# Changing an antibody Fv against a putative Se/S carrier protein

The target is a putative Se/S carrier protein-like domain-containing protein from Bacillota.

Target sequence: MDESNIEKQKDFYILFHNYTEGLKLEALLKQNKIKYVISPTPRKLSSFCGMSIKYQKKDEERIAVLVKEHDIKIEGFFGI

Starting Fv, with heavy and light chains each numbered sequentially: VH: EVQLVESGAEVKKPGSSVKVSCKASGGTSSLFTISWVRQAPGQGLEWMGRINPFLGQTRYAQKFQGRVTITADESTSTAYMELSSLRSEDTAVYYCARSPGVDTTGGLEYWGQGTTVTVSS VL: QSALTQPASVSGSLGQSVTISCTGTSSNIGGYGFVSWYQQHPGKAPNLMIYDSNRASGVSNRFSGSKSGNTASLTISGLQAEDEADYYCSSYSVKDPRVFGGGTKLTVL

In silico complex, binder last:
């Protein structure tokens, strides 16, 4: 099998301006039973904060609603 | 299918402002970004800024910080770009463009037809 | 002065391949920049061809993108007359706003 034909899978991360916003969102994800992993910010996503939240794509819109409703300051949602 | 329709051509005097609209139709997600990109005659593309209408978040290119304001009206599915203190070098075609979903690492997949803004005395 | 350097023009013969380069720095293309490529025919809006290493929906497999070091490349194989257009690269990252290259006019001979 030629490895050049293997389609890369993306992992998805939420990035924050600071640690406080990350902790706020983590608490909401726990409360709402949304699966997540606290992750060091991937090097390809070099940002202002070393903390990120890795999440499953299927939950993205649901998480975005929580971000908006609770005015959580994020850099965005990123797939790599 | 997403379609972006921009407002009509404008002729402006130096020192005035222009506000270009971009009405979106179609699409299945409320999570997207609208970017504004301009192109002066015979020149390349220049990114001006973006808005995430659902989250209410904006970002501007440093060159335009202080002169550009990007807004959105969810009730009409319309984004706006207002550029103030116009100069002759602001004469350009102004495009709106959209990435799919909230994934800001993607490309600008959908483009409006462009709005010609001419700044002359 | 564009943040990303492209040749002003490139040319290729029908049926052959051509590669358009886009050179940046270690802080964008060579670092964490996400690269995309746009085709623009005269009088028309740009059209997304490649984002990262993926083809946009509906784009022919004759178009491919890659990067190595500080340089991204768009390769067009099996050149056709309709490939004659202006091509722009773009780089975007979490920290740095999107920038475009100066553009490359492709002529099909």
């Amino acid at each position: 099998m030629d490895e050049s034909n293997i389609e890369k899978q993306k992992d998805f991360y939420i990035l924050f301006h600071n640690y406080t916003e990350g902790l706020k969102l983590e608490a909401l994800l726990k409360q709402n039973k949304i699966k997540y992993v606290i992750s060091p910010t991937p090097r390809k996503l070099s940002s202002f904060c070393g903390m990120s939240i890795k999440y499953q794509k299927k939950d993205e819109e649901r998480i975005a609603v929580l971000v908006k409703e609770h005015d959580i300051k994020i850099e965005g949602f990123f797939g790599i | 299918e997403v379609q972006l329709v921009e407002s009509g051509a404008e002729v402006k005097k130096p020192g005035s402002s222009v506000k270009v609209s971009c009405k979106a139709s179609g699409g299945t997600s409320s999570l997207f970004t609208i970017s504004w990109v301009r192109q002066a005659p015979g020149q390349g593309l220049e990114w001006m800024g973006r808005i995430n209408p659902f989250l209410g978040q904006t970002r501007y290119a440093q060159k335009f910080q202080g002169r550009v304001t990007i807004t959105a009206d969810e009730s009409t599915s319309t984004a706006y770009m207002e550029l103030s203190s116009l100069r002759s070098e602001d004469t350009a075609v102004y495009y709106c463009a959209r990435s799919p979903g909230v994934d800001t690492t993607g490309g600008l997949e959908y483009w409006g037809q462009g709005t010609t803004v001419t700044v002359s005395s | 002065q564009s943040a990303l350097t492209q040749p002003a023009s490139v040319s290729g013969s029908l049926g052959q391949s051509v590669t358009i380069s886009c050179t940046g720095t270690s802080s964008n293309i060579g670092g964490y920049g996400f690269v995309s490529w746009y085709q623009q025919h005269p009088g028309k809006a740009p059209n997304l061809m490649i984002y990262d290493s993926n083809r946009a929906s509906g784009v022919s497999n004759r178009f491919s993108g890659s990067k190595s070091g500080n340089t991204a490349s768009l390769t067009i194989s099996g050149l056709q007359a309709e490939d004659e257009a202006d091509y722009y690269c773009s780089s975007y990252s979490v920290k740095d706003p999107r920038v475009f290259g100066g553009g490359t006019k492709l002529t099909v001979l």

All structures and binding outcomes here are computed predictions, untested by experiment.

## Heavy D103V and light V94T

Carrying heavy D103V and light V94T, the Fv is predicted to be a weaker binder than the starting design. Heavy 103 trades a salt bridge to target K10 for contact with target F78. Light T94 gains a hydrogen bond to the backbone of target S46, but puts a hydroxyl among the target's nonpolar L15, L45 and F78. Either trade could be costly, and neither is kept.

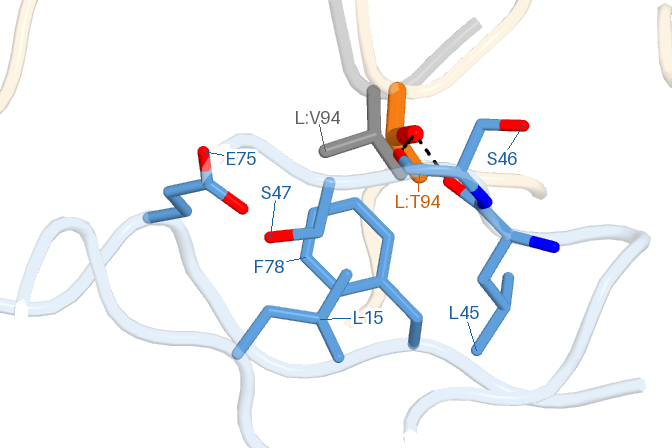
Light V94T, with the old side chain gray, the new one orange, and target residues including L15, L45, S46 and F78 blue. Throughout, dashed lines are the polar contacts of just the one model drawn; the discussion ignores those that don't recur across predictions.

## Heavy L31Y and light Y51N

The heavy L31Y, light Y51N mutant is modelled to engage the target less strongly than the starting design. Heavy Y31 keeps leucine's contacts with target E61 and A64 and adds a hydrogen bond to the E61 backbone. Light 51 loses only a glancing touch on target K10. These contacts do not explain the decline.

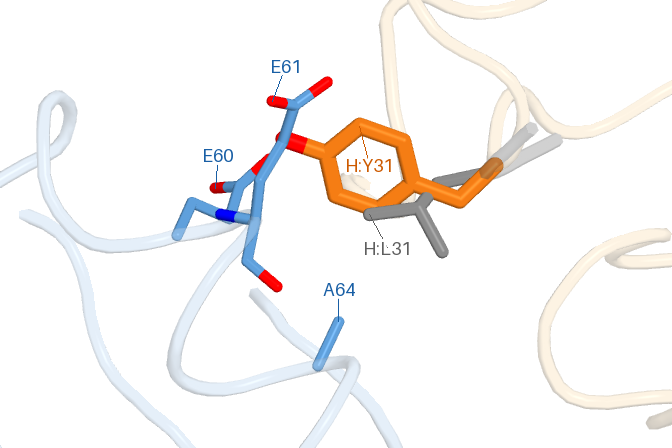
Heavy L31Y beside target E60, E61 and A64.

## Heavy L31K and light V94H

With heavy L31K and light V94H, the Fv is expected to bind far less tightly. The mutant cannot be placed reliably on the target, so its contacts are unknown. Heavy L31 rests against a target helix, and light V94 sits among target L15, L45 and F78. Larger, polar replacements may fit poorly at either site.

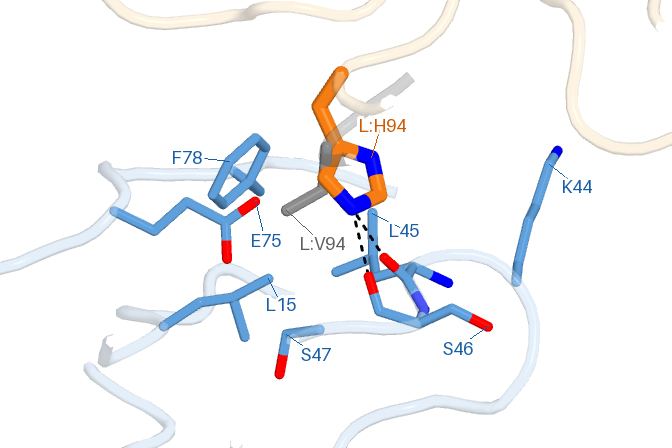
Light V94H with target residues including L15, L45, S47 and F78.

## Heavy T33I and T105S

Together, heavy T33I and T105S seem to diminish predicted affinity. Heavy 33 makes no lasting target contact in either form. Heavy S105 keeps the hydrogen bond to the backbone of target G79 but, lacking threonine's methyl group, no longer touches target F78. Heavy L31 also loses target A64, so reduced packing may outweigh the contacts gained elsewhere.

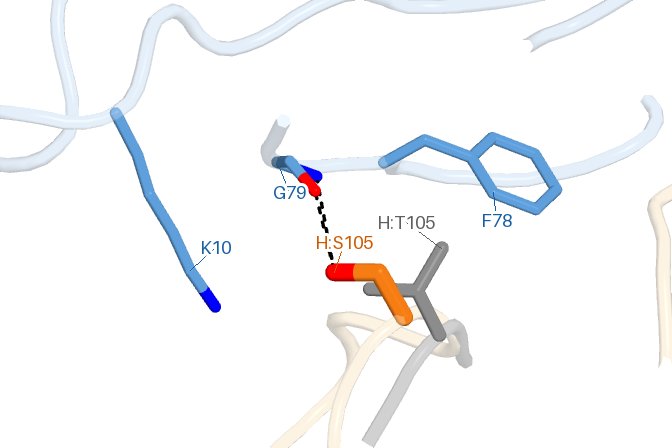
Heavy T105S near target K10, F78 and G79.

## Heavy Q57R

With heavy Q57R in place, the prediction is for worse binding. Glutamine only brushes target I72 and I74, whereas arginine forms a hydrogen bond to target H17 and a salt bridge to target E75. However, heavy D103 loses its salt bridge to target K10, and heavy L31 leaves target A64. The local gains may come at too high a price elsewhere.

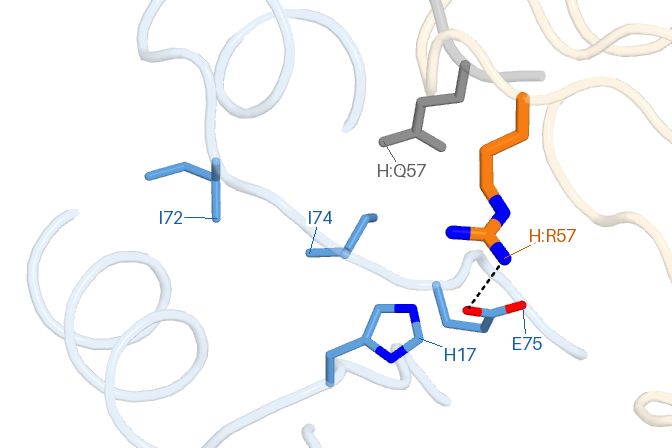
Heavy Q57R among target H17, I72, I74 and E75.

## Heavy L31R and F54G

The Fv bearing heavy L31R and F54G is computed to engage the target far less tightly than the starting design, which is still the best design so far. No dependable pose emerges. Glycine removes the ring that lies against target A64, V65 and K68, a plausible cause, though the arginine could contribute too.

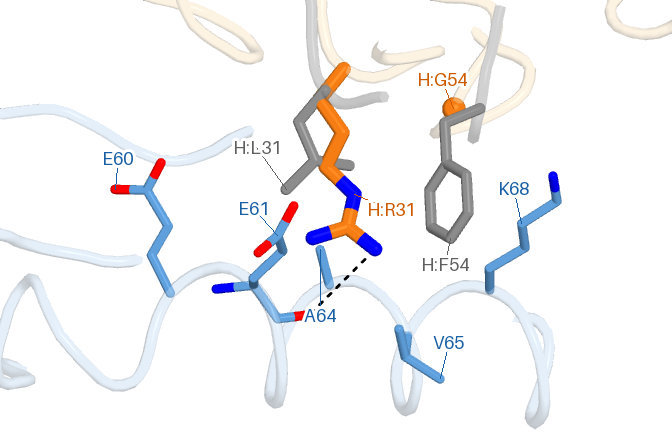
Heavy L31R and F54G with target E60, E61, A64, V65 and K68.

## Heavy T104I

Carrying heavy T104I, the Fv is predicted to be a stronger binder. Threonine at this CDR-H3 position only grazes target F77 and F78. Isoleucine nestles against target L45, F78 and I80, and the backbones of heavy I104 and V102 both hydrogen-bond to that of target G79.

Matching a nonpolar side chain to a nonpolar patch appears to outweigh the losses, which include the salt bridge from light D52 to target K44. This mutant becomes the best design so far.

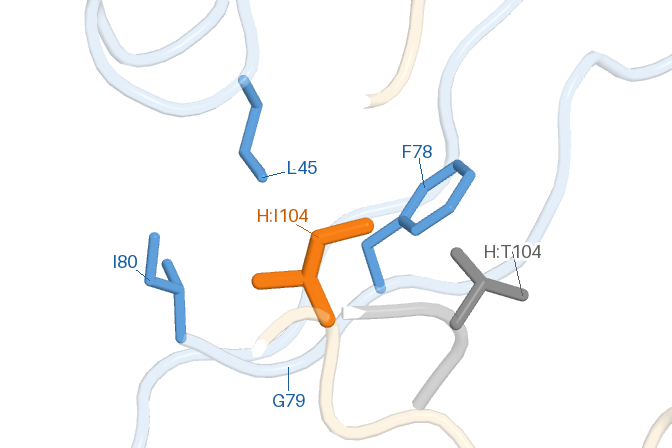
Heavy T104I against target L45, F78, G79 and I80, with the old binder overlaid on the new pose.

## Heavy S30H and L31K

The heavy S30H, L31K mutant is modelled to engage the target less strongly than the best design so far. Histidine replaces serine's hydrogen bonds to target E61 with one to target E60, and takes up contact with target A64 and F77. Lysine gives up leucine's packing against target E60, A64 and F77, and merely skims E60. The histidine may be an imperfect stand-in for that leucine.

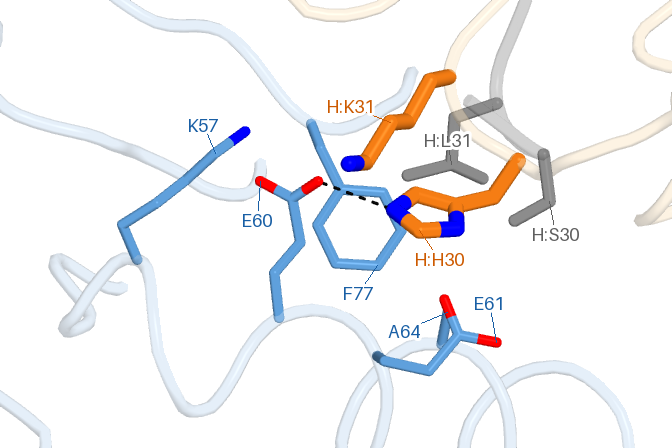
Heavy S30H and L31K near target E60, E61, A64 and F77, with the old binder overlaid on the new pose.

## Heavy G107E

With heavy G107E, the Fv is expected to bind far less tightly. Neither residue holds a contact with the target, yet heavy I104 loses its backbone hydrogen bond to target G79, and heavy V102 leaves target E60. The effect looks indirect: CDR-H3 may need glycine's small size or flexibility to hold its shape.

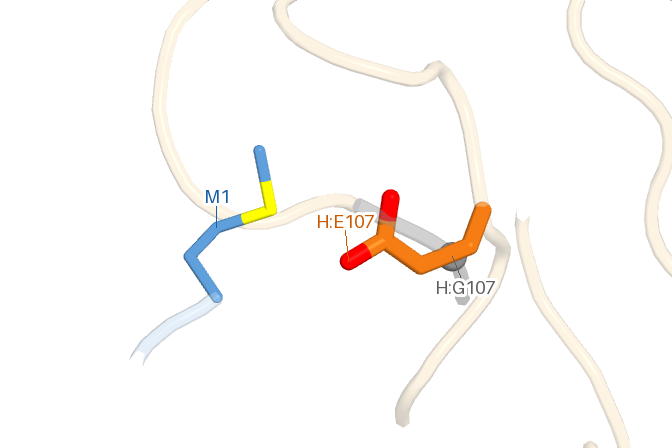
Heavy G107E with target M1.

## Heavy S30G and L31I

Heavy S30G and L31I together appear to lower computed affinity. Glycine gives up serine's hydrogen bonds to target E61. Isoleucine, which branches closer to the backbone than leucine, keeps target A64 but loses target E60 and F77. Either loss could loosen the hold of CDR-H1.

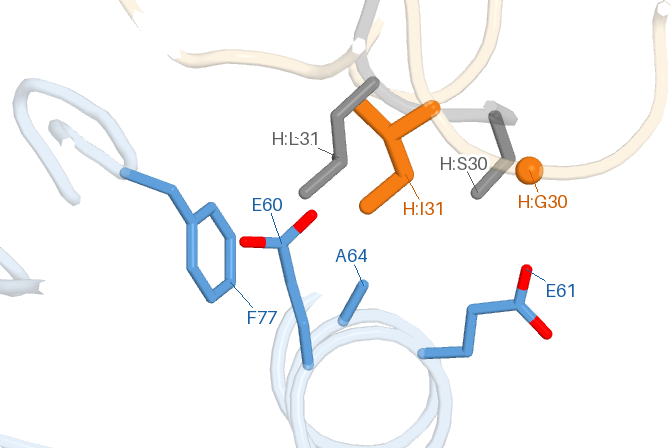
Heavy S30G and L31I beside target E60, E61, A64 and F77.

## Heavy F54Q and L55G

With heavy F54Q and L55G in place, predicted binding is far worse. Heavy 54 abandons target A64, V65 and K68 for target F77. Heavy 55 loses F77 and only brushes target I72, K73 and I74. Stripping these hydrophobic side chains from CDR-H2 probably undoes its grip on the target helix.

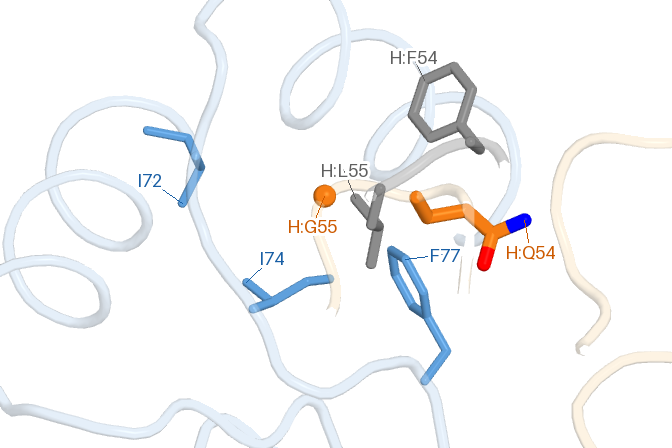
Heavy F54Q and L55G near target I72, I74 and F77, with the old binder overlaid on the new pose.

## Heavy D103R and light Y32R

The Fv bearing heavy D103R and light Y32R is computed to engage the target less tightly than the best design so far. Heavy R103 reaches target F77 and F78 but forfeits the salt bridge to target K10. Light R32 hydrogen-bonds to the backbone of target R43 while bringing like charges together. The pose shifts, and heavy V102 and I104 lose their backbone bonds to target G79. Repulsion and lost pairing may both matter.

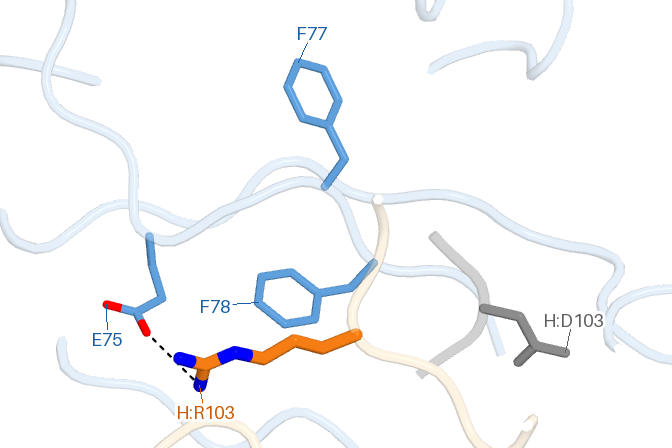
Heavy D103R near target E75, F77 and F78, with the old binder overlaid on the new pose.

## Heavy F54V

Carrying heavy F54V alone, the Fv is predicted to be a much weaker binder. The backbone hydrogen bond to target K68 survives, but the packing against target A64, V65 and K68 disappears. This isolates position 54 and suggests that being hydrophobic is not enough: valine seems too small to cover the helix as phenylalanine does.

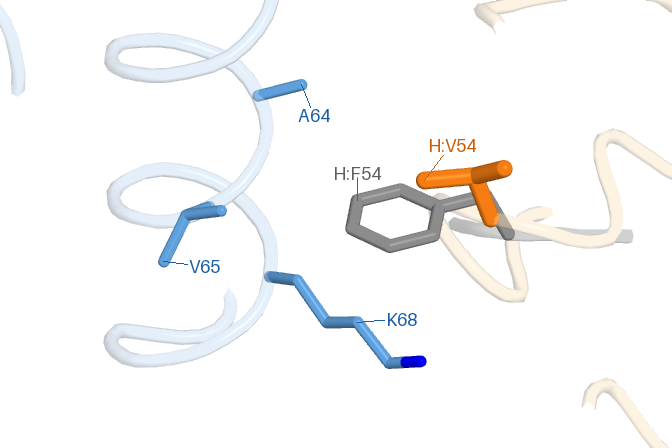
Heavy F54V beside target A64, V65 and K68.

## Heavy S30N and I104D

The heavy S30N, I104D mutant is modelled to engage the target far less strongly than the best design so far. Heavy N30 loses serine's hydrogen bonds to target E61. Heavy D104 gives up target L45, F78 and I80, along with the backbone bond to target G79, and the pose shifts. A carboxylate is an unlikely partner for that nonpolar patch, but the cost of each change cannot be separated.

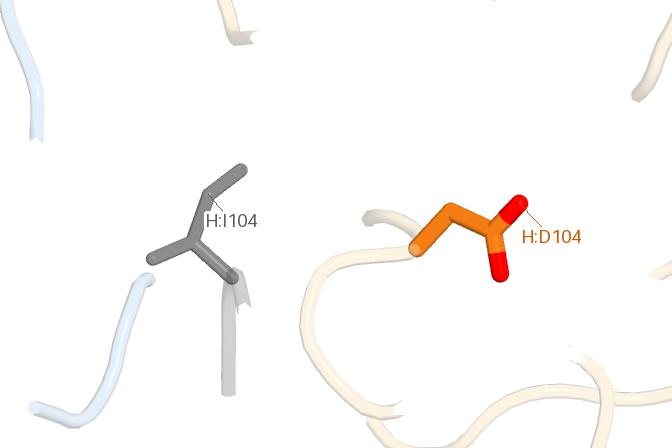
Heavy I104D, with the old binder overlaid on the new pose and no target residue close enough to draw.

## Heavy S30N and N52Y

With heavy S30N and N52Y, the Fv is expected to bind more tightly. Heavy 30 again lets go of target E61, but heavy Y52 reaches target G76, where asparagine had no stable contact. Glycine leaves a strand exposed, which can suit a flat ring. Nearby, heavy R50 gains a hydrogen bond to the backbone of target E75, and heavy L55 settles against target K68 and I74.

A better-seated CDR-H2 is a reasonable explanation, although neither change is tested alone. Both join heavy I104 in the best design so far.

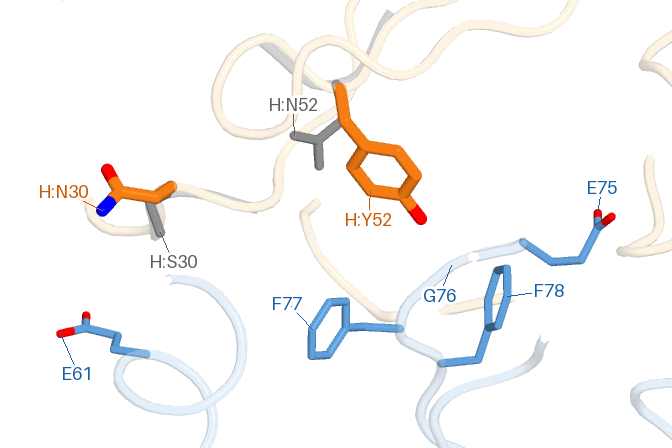
Heavy S30N and N52Y with target E61, E75, G76, F77 and F78.

## Heavy V102I and D103I

Heavy V102I and D103I seem to leave predicted affinity about the same. In a shifted pose, heavy 102 loses target F12 and F78 and its backbone bond to target G79. Heavy I103 picks up target F12, F77 and F78 in place of the salt bridge to target K10. Gains and losses may roughly cancel, and the pair is not kept.

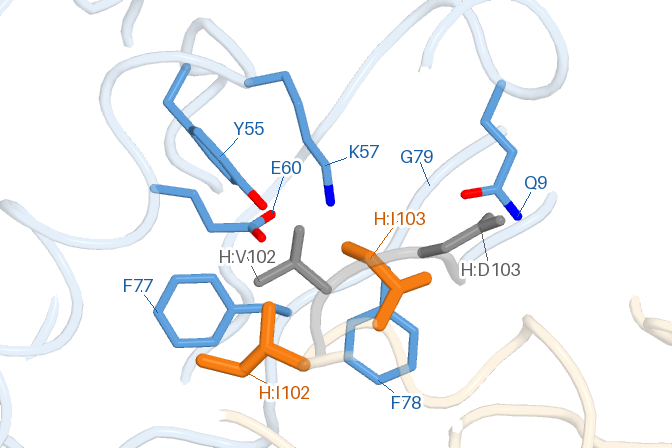
Heavy V102I and D103I near target E60, F77, F78 and G79, with the old binder overlaid on the new pose.

## Heavy I104D and light R98W

With heavy I104D and light R98W in place, the prediction is for better binding, and both are carried forward. Neither new side chain makes a persistent target contact, and isoleucine's packing against target L45, F78 and I80 is gone. Instead, heavy D103 leaves target K10 to touch target F78 and hydrogen-bond to the G79 backbone, while heavy R59 meets target F48.

The contacts do not clearly explain the gain, though the loops may be rearranging. This mutant differs from the much weaker predicted binder with heavy S30N and I104D only by heavy Y52 and light W98, so heavy D104 appears acceptable in some surroundings.

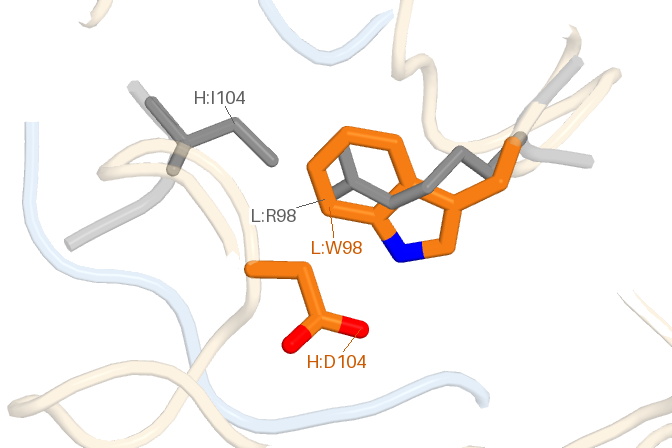
Heavy I104D and light R98W, with the old binder overlaid on the new pose and no target residue close enough to draw.

## Heavy T28V

The Fv bearing heavy T28V is computed to engage the target about as tightly as the best design so far. Neither residue has a regular partner on the target, so swapping a hydroxyl for a methyl plausibly matters little, although heavy V102 loses contact with target F78. The change is not kept.

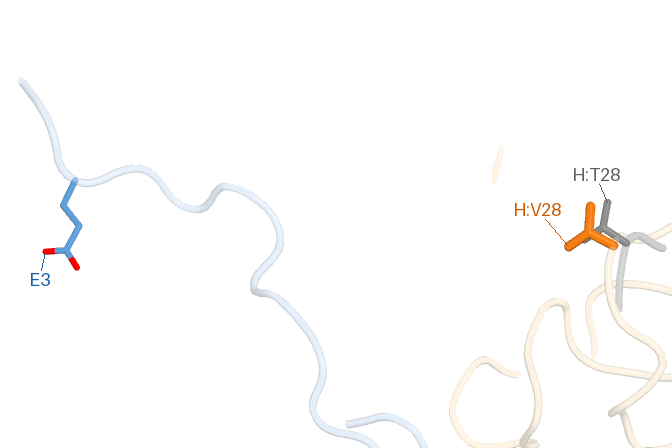
Heavy T28V with target E3.

## The final design and what this target wants

The best design overall carries heavy S30N, N52Y and T104D (by way of isoleucine), plus light R98W. It is predicted to bind far better than the start, with a confidently modelled interface.

Final sequence: VH: EVQLVESGAEVKKPGSSVKVSCKASGGTSNLFTISWVRQAPGQGLEWMGRIYPFLGQTRYAQKFQGRVTITADESTSTAYMELSSLRSEDTAVYYCARSPGVDDTGGLEYWGQGTTVTVSS VL: QSALTQPASVSGSLGQSVTISCTGTSSNIGGYGFVSWYQQHPGKAPNLMIYDSNRASGVSNRFSGSKSGNTASLTISGLQAEDEADYYCSSYSVKDPWVFGGGTKLTVL

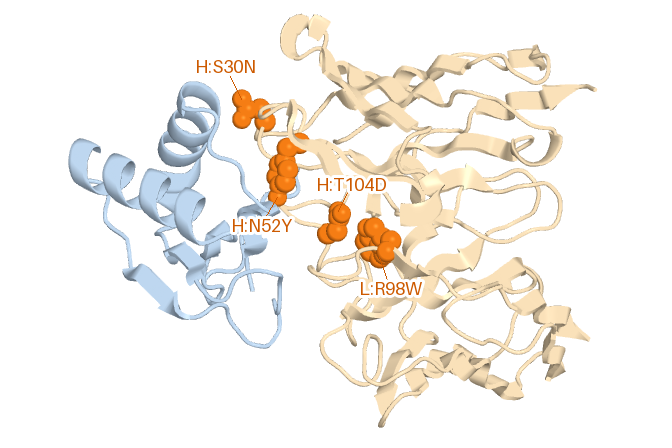
The final complex, with the target pale blue, the binder pale orange and side chains that differ from the start as orange spheres.

The predictions favor hydrophobic cover for the target helix. The clearest case is the aromatic ring of heavy F54 over target A64, V65 and K68, flanked by heavy L31 and L55. Every mutant replacing either leucine fares worse, though always alongside another change. Heavy E74 adds a salt bridge to target K68.

Along target residues 72 to 79, they favor packing combined with hydrogen bonds to the target backbone. Heavy Y52 covers target G76, heavy V102 meets target F77 and F78, and heavy R50, Y52, Q57 and D103 supply the bonds. Heavy R59 pairs with target E75. On the light chain, the small, nonpolar V94 sits among target L15, L45 and F78, while the aromatic light Y32 and F34 cover the target's R43 to L45 stretch.

Heavy 104 depends on context: isoleucine improves on threonine, yet aspartate works alongside heavy Y52 and light W98. The predictions argue against shrinking heavy F54, or placing glutamate at heavy 107 or arginine at heavy 57. More tentatively, they disfavor polar residues at light 94 and a positive charge beside target R43.